# Fitting a nanobody to the strands of a DUF2442 protein

The site on this target, a DUF2442 domain-containing protein from Actinomycetota, posed a mixed chemical problem. Its strands carried aromatic rings close to acidic side chains, with the N-terminal segment lying alongside. A binder had to cover the nonpolar surface without stranding polar groups that would otherwise pair with water.

Target sequence: MEMQHVYLPDSWVLAVETDATRVCFVLEAVLTPEHPRYYSPPKSGEQYAYARMRWCLRGEVHWNDGPNLDRPATDATGGVDFGNIYAWFEESGVDHIEGEWGAVTVRNALHSVEYLDPPR

Starting nanobody: QVQLQESGGGLVQAGGSLRLSCAASRSDIRFYVMNWYRQPPGMQRELVATIAPIATTIYADSVKGRFTISRDRARNTVYLQMNSLKPEDTGVYYCNARGAFPPYADENNYWGQGTQVTVSS

A model of the two together, with the target as the first chain:
Amino acid sequence: MEMQHVYLPDSWVLAVETDATRVCFVLEAVLTPEHPRYYSPPKSGEQYAYARMRWCLRGEVHWNDGPNLDRPATDATGGVDFGNIYAWFEESGVDHIEGEWGAVTVRNALHSVEYLDPPR
Amino acid sequence: QVQLQESGGGLVQAGGSLRLSCAASRSDIRFYVMNWYRQPPGMQRELVATIAPIATTIYADSVKGRFTISRDRARNTVYLQMNSLKPEDTGVYYCNARGAFPPYADENNYWGQGTQVTVSS
Repeated sequence: MEMQHVYLPDSWVLAVETDATRVCFVLEAVLTPEHPRYYSPPKSGEQYAYARMRWCLRGEVHWNDGPNLDRPATDATGGVDFGNIYAWFEESGVDHIEGEWGAVTVRNALHSVEYLDPPR
Repeated sequence: QVQLQESGGGLVQAGGSLRLSCAASRSDIRFYVMNWYRQPPGMQRELVATIAPIATTIYADSVKGRFTISRDRARNTVYLQMNSLKPEDTGVYYCNARGAFPPYADENNYWGQGTQVTVSS
């Protein structure tokens, strides 16, 4: 499973793209060493290995809260994010995903990951 | 490792109410998806209610509108308020803490000892 080696608690949600049949998270994803795209972080600067990706769940989408996308955070370079994912769990064929941006479910989800940068 | 202790079970007449408590120690419950399960006599354990770290609550259809899951972060405790109890609600009720992400859910799956709820007609 492609998301198995992504450390979601410290990954940044750069965008949420959603309609009735999908929700996609554009992520600055923190990789664990087991990830196929992992690289040794530089000694100074970044603490983690990262990959930009679009993680999509396609199925029957329902928002229990949000999406709360009106007030993004902005870093010192003008970059925008919507915080992190705080939980992802499955119950009875439903994926439940929550974060500062809201709480969403996807029934019978098909998952996909598209990498947005070439491998390093 | 989380340790979980249920309390608040007992004997109650149909139509009555009980509030179950699940006190957690050794870890903060904000890092877990917290569940109540029940095991009716002679049956398999079944999910009753779920509360996730931020906002999500989930209820079994059989208890929806009658049961409410909640938490008190200061007391590191999860509650199950059970109203309009029916004899079918009889069983051992278990508190469960599960990791909030699939890679860690199986390794971080903790159960309490259970508390008996008996609803008489």

All structures and binding effects described here were computed, and none were measured. Residues are numbered sequentially along each chain, not by an antibody scheme. Each trial made one or two swaps in the current lead, the best design up to that point, and was judged against it.

## CDR3 beside the target's Trp88

Trial 1 put lysine in place of the binder's Pro102, and the predicted verdict was an improved binder. Proline had simply rested on the target's Trp88. Lysine kept that contact, added a backbone-to-backbone hydrogen bond with Trp88, and formed salt bridges with the target's Glu90 and Asp95. Proline has no backbone NH to donate, so the gain could have come from the freed backbone, the new charge or both. This variant became the current lead.

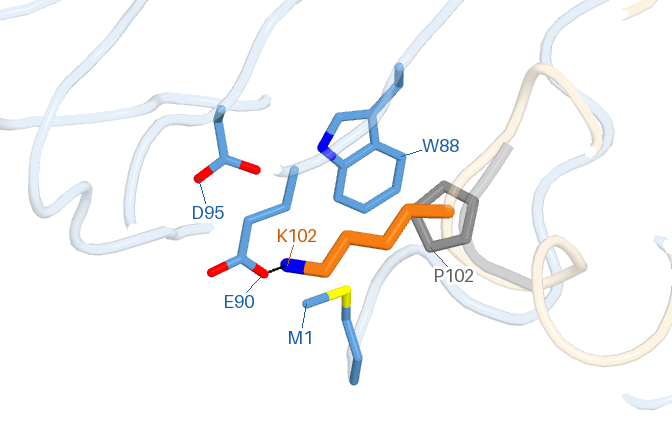
Lysine (orange) in place of Pro102 (gray), with the target's Met1, Trp88, Glu90 and Asp95 in blue. Here and below, any dashes link polar atoms that lie close in one sampled model; only those that persist from model to model count as bonds in the text.

Trial 2 tested isoleucine in place of the binder's Tyr104, and predicted engagement of the target waned. Tyrosine had only grazed the target's Gln4 and Val6, but isoleucine made no lasting contact at all. In this loop, the shorter side chain may have been unable to reach. The swap was dropped.

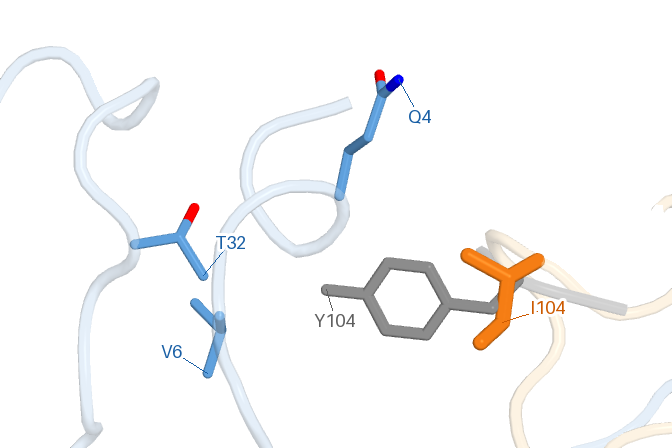
Isoleucine in place of Tyr104, shown with the target's Gln4, Val6 and Thr32.

After trial 3 put arginine in place of the same Tyr104, the binder was expected to bind more loosely. Despite its length, arginine also found no steady partner, so reach alone was an unlikely explanation. Elsewhere, the binder's Arg98 gained a salt bridge with the target's Glu91, while the binder's Thr56 left the target's His96. The current lead stood.

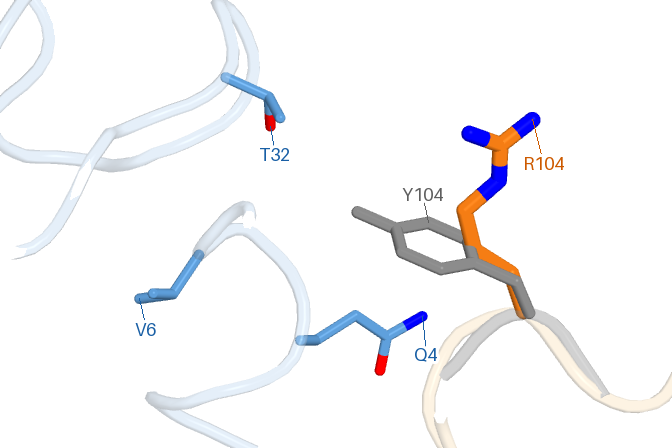
Arginine in place of Tyr104, shown with the target's Gln4, Val6 and Thr32.

## The target's Phe89 and N-terminal segment

Trial 4 placed alanine in place of the binder's Val33, in CDR1. The computed verdict was a badly impaired binder. Valine had lain against the target's Phe89, whereas the alanine variant could not be placed reliably on the target. Removing two methyl groups probably left the ring poorly covered, and valine was retained.

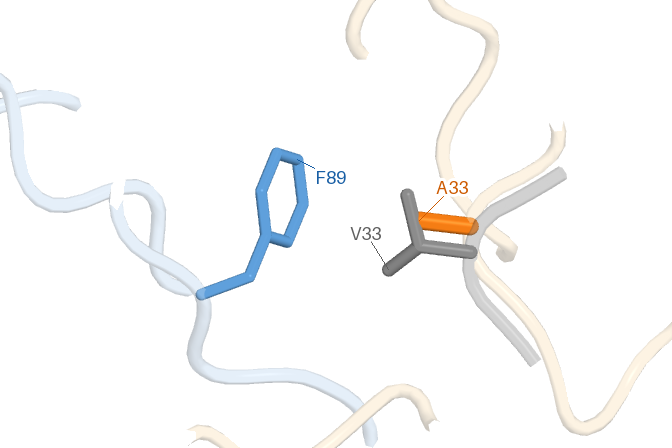
Alanine in place of Val33, shown with the target's Phe89.

Trial 5 combined asparagine in place of the binder's Pro103 with isoleucine in place of Tyr104, and modelled engagement intensified. Proline had touched the target's Gln4 and Trp88. Asparagine stayed on Trp88 and hydrogen-bonded to the backbone of the target's Met3 and Val6, while isoleucine now settled against the target's Tyr7 and Pro9. The binder's Arg98 also paired with the target's Glu91, and Lys102 reached the target's Phe89.

Isoleucine alone had been unfavorable, which suggested that asparagine repositioned the loop so that a nonpolar neighbor could find a surface. Asparagine was not tested alone, so its separate worth remained unknown. Both swaps entered the current lead.

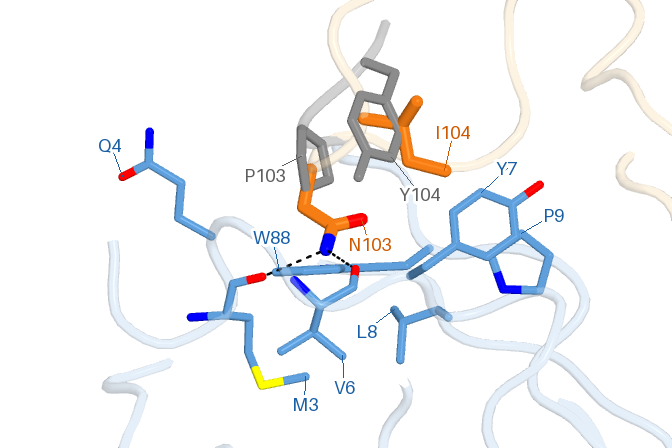
Asparagine in place of Pro103 and isoleucine in place of Tyr104, with the target's Met3, Val6, Tyr7, Pro9 and Trp88.

## CDR2 across the target's His96 and Glu98

After trial 6 put valine in place of the binder's Thr56, binding was predicted to be much looser. Threonine had touched the target's His96 and hydrogen-bonded to the target's Glu98 through both backbone and side chain. Valine kept the backbone bond but could only press its side chain against Glu98. The binder's Leu47 and Ile58 also lost contacts with the target's Glu91 and His96, respectively. Since valine has nearly the shape of threonine, the missing hydroxyl was the likely cause. The swap was discarded.

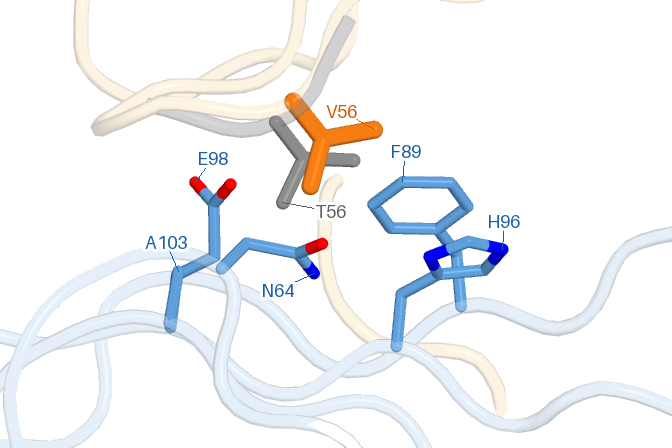
Valine in place of Thr56, with the target's Asn64, Phe89, His96 and Glu98.

Trial 7 paired tyrosine in place of the binder's Pro53 with histidine in place of Thr56, and the predicted verdict was a severely impaired binder. Position 53 shifted from the target's Ala87 to Tyr86. Histidine only brushed the target's Asn64, His96 and Glu98, making neither of threonine's hydrogen bonds, and the binder's Ile54 lost its backbone bond to Glu98 as well. Two new rings may have dislodged the loop, though their effects could not be separated. Neither was kept.

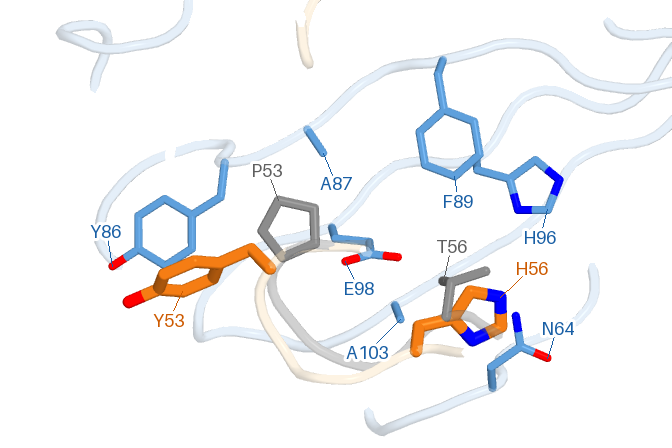
Tyrosine in place of Pro53 and histidine in place of Thr56, with the target's Tyr86, Ala87, His96 and Glu98.

In trial 8, with lysine in place of the binder's Thr56, computed engagement fell sharply. A positive charge might seem suited to the target's Glu98, yet threonine's hydrogen bonds gave way to a complex with no dependable arrangement. The position apparently needed a short polar group more than an opposite charge. The current lead was unchanged.

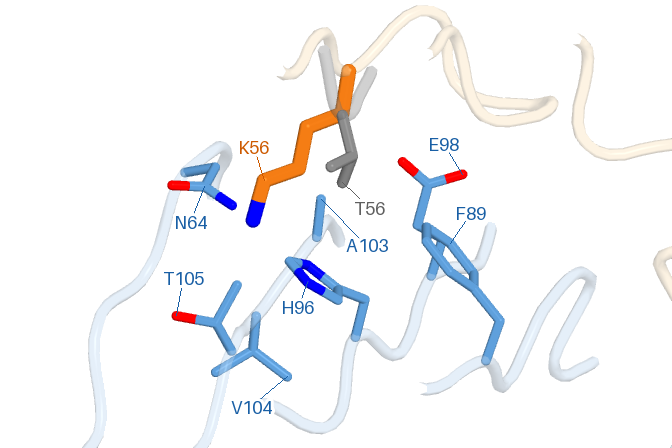
The variant with lysine in place of Thr56, laid onto the earlier design's pose near the target's Asn64, His96 and Glu98.

After trial 9 put arginine in place of the binder's Thr56 and glutamine in place of Asn103, far looser binding was expected. The model gave no trustworthy placement, so new contacts could not be read. Arginine removed the hydroxyl that bonded to the target's Glu98, while glutamine lengthened the side chain that bonded to the target's N-terminal backbone. Either could have contributed, and both were set aside.

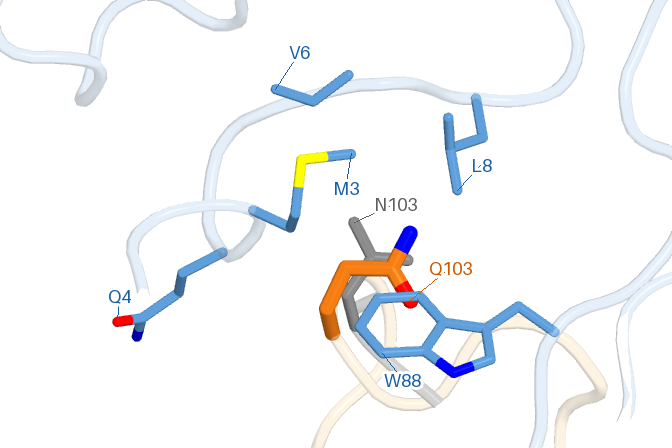
Glutamine in place of Asn103, with the target's Met3, Gln4, Val6, Leu8 and Trp88.

Trial 10 used tryptophan in place of the binder's Ile58, and the modelled verdict was a greatly impaired binder. Isoleucine had fitted against the target's Phe89, Glu91 and His96, but tryptophan held no stable contact with the target. Its broad, rigid ring probably could not occupy the same space, so extra nonpolar area bought nothing. Isoleucine stayed.

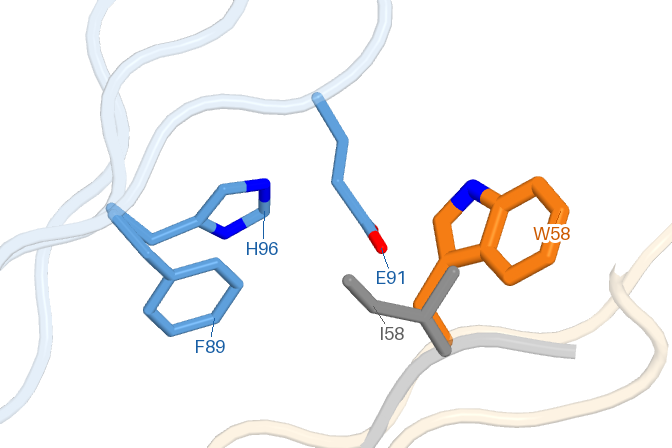
Tryptophan in place of Ile58, with the target's Phe89, Glu91 and His96.

## Along the target's strand from Tyr86 to Glu90

With threonine in place of the binder's Ala100, in trial 11, predicted engagement strengthened. Alanine had touched the target's Ala87 and shared a backbone hydrogen bond with the target's Trp88. Threonine preserved both and added a hydrogen bond to the backbone of the target's Tyr86. In CDR2, the binder's Thr56 gained a hydrogen bond to the target's Asn64 and contact with Phe89. A small hydroxyl-bearing side chain seemed to satisfy another backbone group without disturbing the fit. This variant became the current lead.

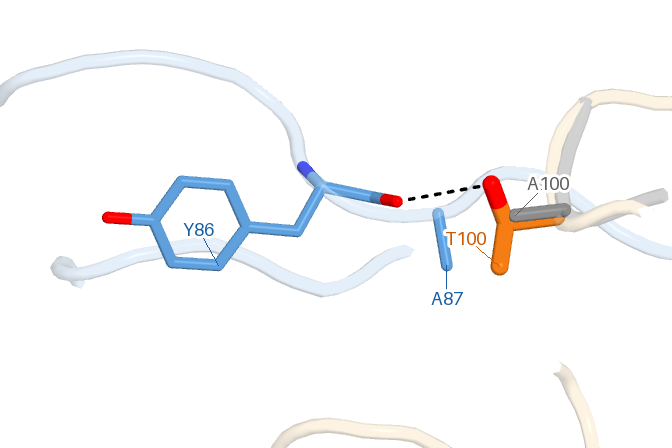
Threonine in place of Ala100, with the target's Tyr86 and Ala87.

After trial 12 put proline in place of the binder's Val33, the binder was predicted to hold much more loosely. Proline still touched the target's Phe89, but the binder's Thr56, Ile58 and Lys102 all lost that ring, while Ile54 picked up the target's Ala103. Together with the alanine result, this suggested that valine's branched shape supported the surrounding packing. Proline was not carried forward.

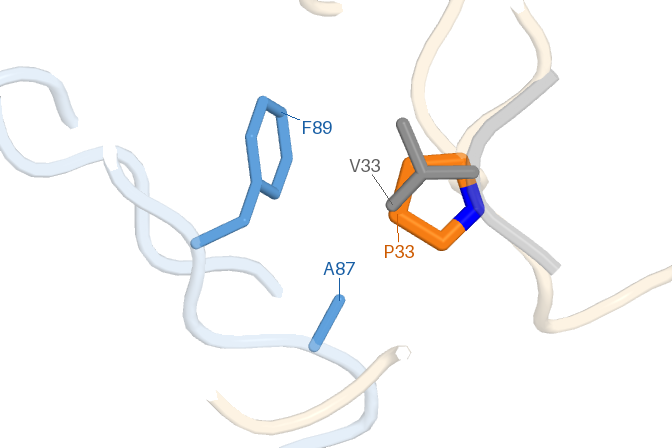
Proline in place of Val33, with the target's Ala87 and Phe89.

Trial 13 placed valine in place of the binder's Ala52, and the computed verdict was a strongly impaired binder. Valine kept alanine's contact with the target's Phe89 and added one with the target's Glu98. However, the binder's Thr56 left Phe89, and both Leu47 and Ile58 left the target's Glu91. The added bulk probably acted as a wedge, so alanine remained.

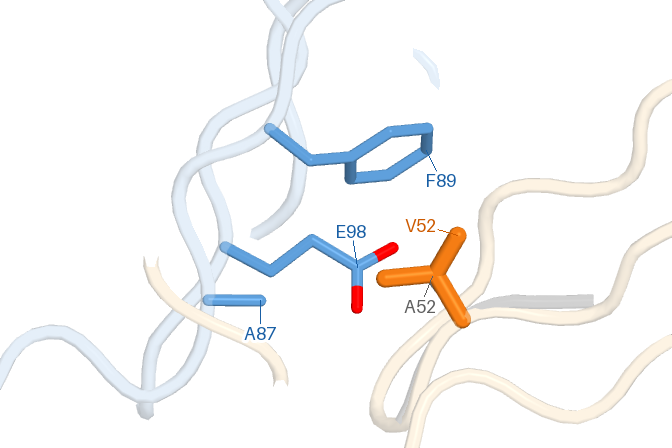
Valine in place of Ala52, with the target's Ala87, Phe89 and Glu98.

In trial 14, with valine in place of the binder's Lys102, modelled engagement persisted about unchanged. Valine gave up the salt bridges to the target's Glu90 and Asp95 and the contact with Phe89, yet retained the packing and backbone hydrogen bond with the target's Trp88. The gain in trial 1 therefore probably owed more to replacing proline than to adding charge. Exposed salt bridges often contribute little, because water competes for both partners. The current lead kept lysine.

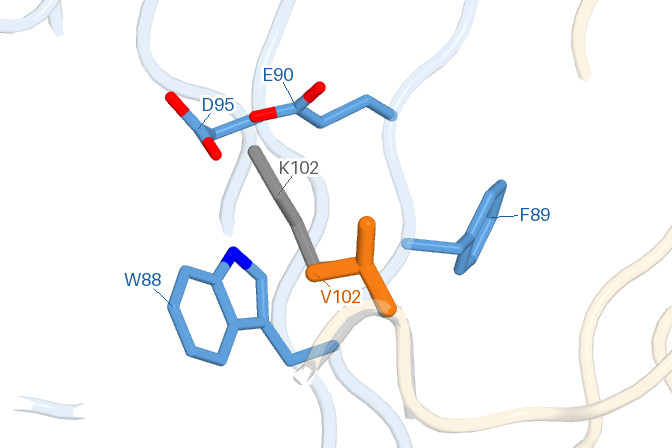
Valine in place of Lys102, with the target's Trp88, Phe89, Glu90 and Asp95.

After trial 15 put leucine in place of the binder's Phe101 and glycine in place of Asn103, binding was expected to loosen greatly. Phenylalanine had spanned the target's Leu8, Pro9, Ile85, Tyr86 and Ala87. Leucine touched Trp88 but no longer reached Leu8 or Ile85, and glycine lost all of asparagine's contacts. Reduced nonpolar coverage and missing hydrogen bonds were both plausible causes, and the pair was dropped.

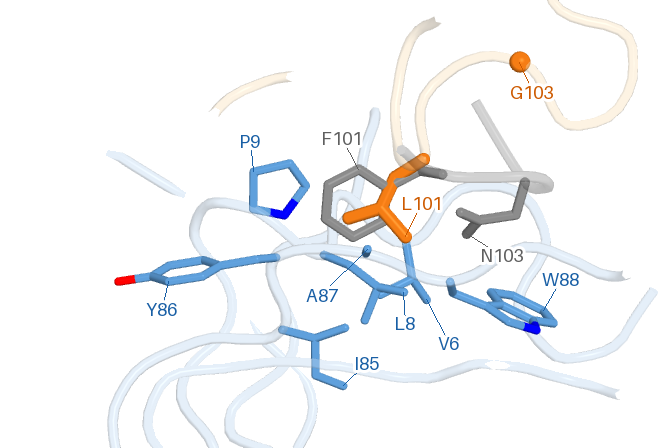
Leucine in place of Phe101 and glycine in place of Asn103, with the target's Val6, Leu8, Pro9, Ile85 and Trp88.

## The acidic and nonpolar sides of the site

Trial 16 tested arginine in place of the binder's Thr56 on its own, and the predicted verdict was a heavily impaired binder. Threonine had by then linked the target's Asn64 and Glu98 while touching Phe89 and His96. The arginine variant had no convincing bound position. As with lysine, a long cation seemed unable to stand in for a compact hydroxyl, and this swap may have been enough to explain trial 9. Threonine stayed.

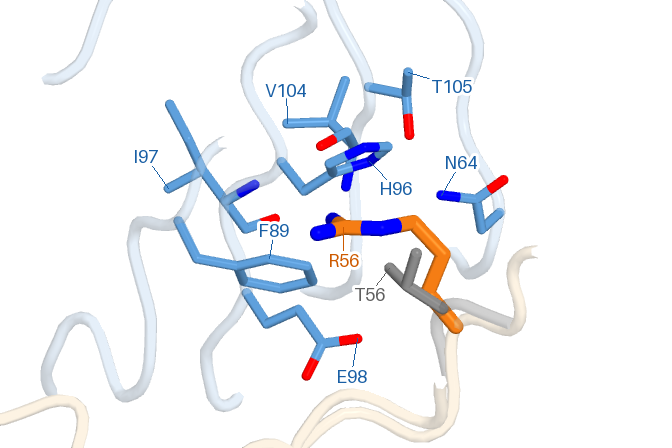
The variant with arginine in place of Thr56, laid onto the earlier design's pose near the target's Asn64, Phe89, His96 and Glu98.

Trial 17 combined isoleucine in place of the binder's Thr56 with tyrosine in place of the binder's Arg98, and computed engagement waned steeply. No reliable complex emerged. The swaps removed both the hydroxyl serving the target's Asn64 and Glu98 and the charge paired with the target's Glu91. The outcome agreed with the earlier valine swap at position 56, but left the separate value of Arg98 unresolved. Neither swap was adopted.

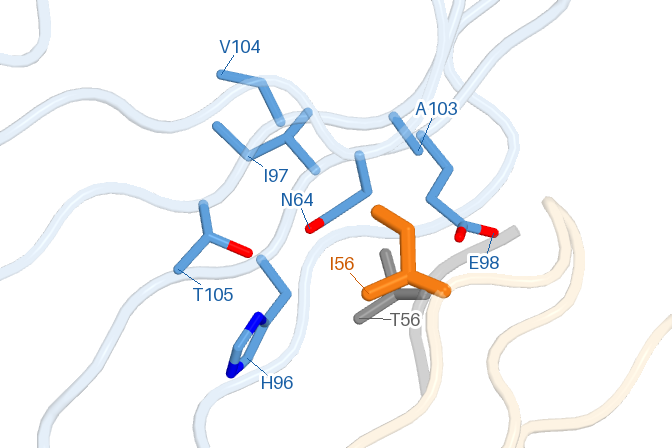
The variant with isoleucine in place of Thr56, laid onto the earlier design's pose near the target's Asn64, His96 and Glu98.

After trial 18 put glutamate in place of the binder's Phe101, predicted binding was far looser. Glutamate abandoned the nonpolar patch around the target's Leu8, Pro9 and Ile85 and touched only the target's Tyr7. Among other shifts, the binder's Thr56 left the target's Phe89, and Lys102 lost its salt bridge to the target's Asp95. Burying a carboxylate on such a surface is costly, which probably explained the retreat. The current lead stood.

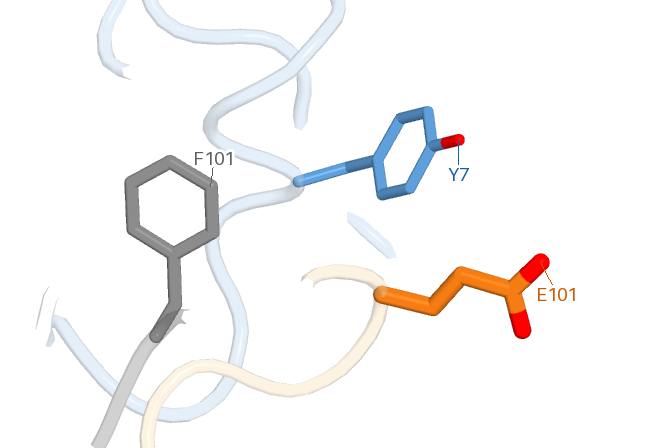
Glutamate in place of Phe101, with the old binder laid onto the new pose beside the target's Tyr7.

## What this target wants from a binder

The best design overall came from trial 11 and carried Thr100, Lys102, Asn103 and Ile104, all in CDR3. It was predicted to bind far better than the starting nanobody, and its interface was modelled with confidence.

Final nanobody: QVQLQESGGGLVQAGGSLRLSCAASRSDIRFYVMNWYRQPPGMQRELVATIAPIATTIYADSVKGRFTISRDRARNTVYLQMNSLKPEDTGVYYCNARGTFKNIADENNYWGQGTQVTVSS

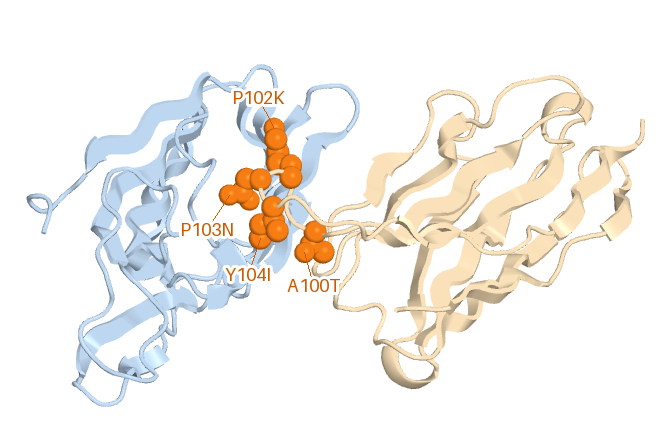
The whole final complex, with the target in pale blue, the binder in pale orange and the side chains that differ from the start as orange spheres.

The predictions favored a close fit around the target's Phe89, supplied by the binder's branched Val33, small Ala52 and aliphatic Ile58. Alanine or proline at 33, valine at 52 and tryptophan at 58 were all strongly disfavored. Nearby, they favored the compact hydroxyl of the binder's Thr56 for the target's Asn64 and Glu98. Every variant that replaced it, whether with a nonpolar, aromatic or positively charged residue, was predicted to be much worse.

In the binder's CDR3, the predictions favored hydrogen bonds to the target's backbone: Thr100 to Tyr86 and Trp88, position 102 to Trp88, and Asn103 to Met3 and Val6. Lysine and valine served about equally at 102, and Ile104 was favored only in company with Asn103. The binder's Phe101 suited the nonpolar patch around the target's Leu8, Pro9 and Ile85. The changes to avoid, by these predictions, were those that put a negative charge on that patch, altered the snug fit around the target's Phe89, or traded a short, well-placed hydrogen-bonding group for a long charged one.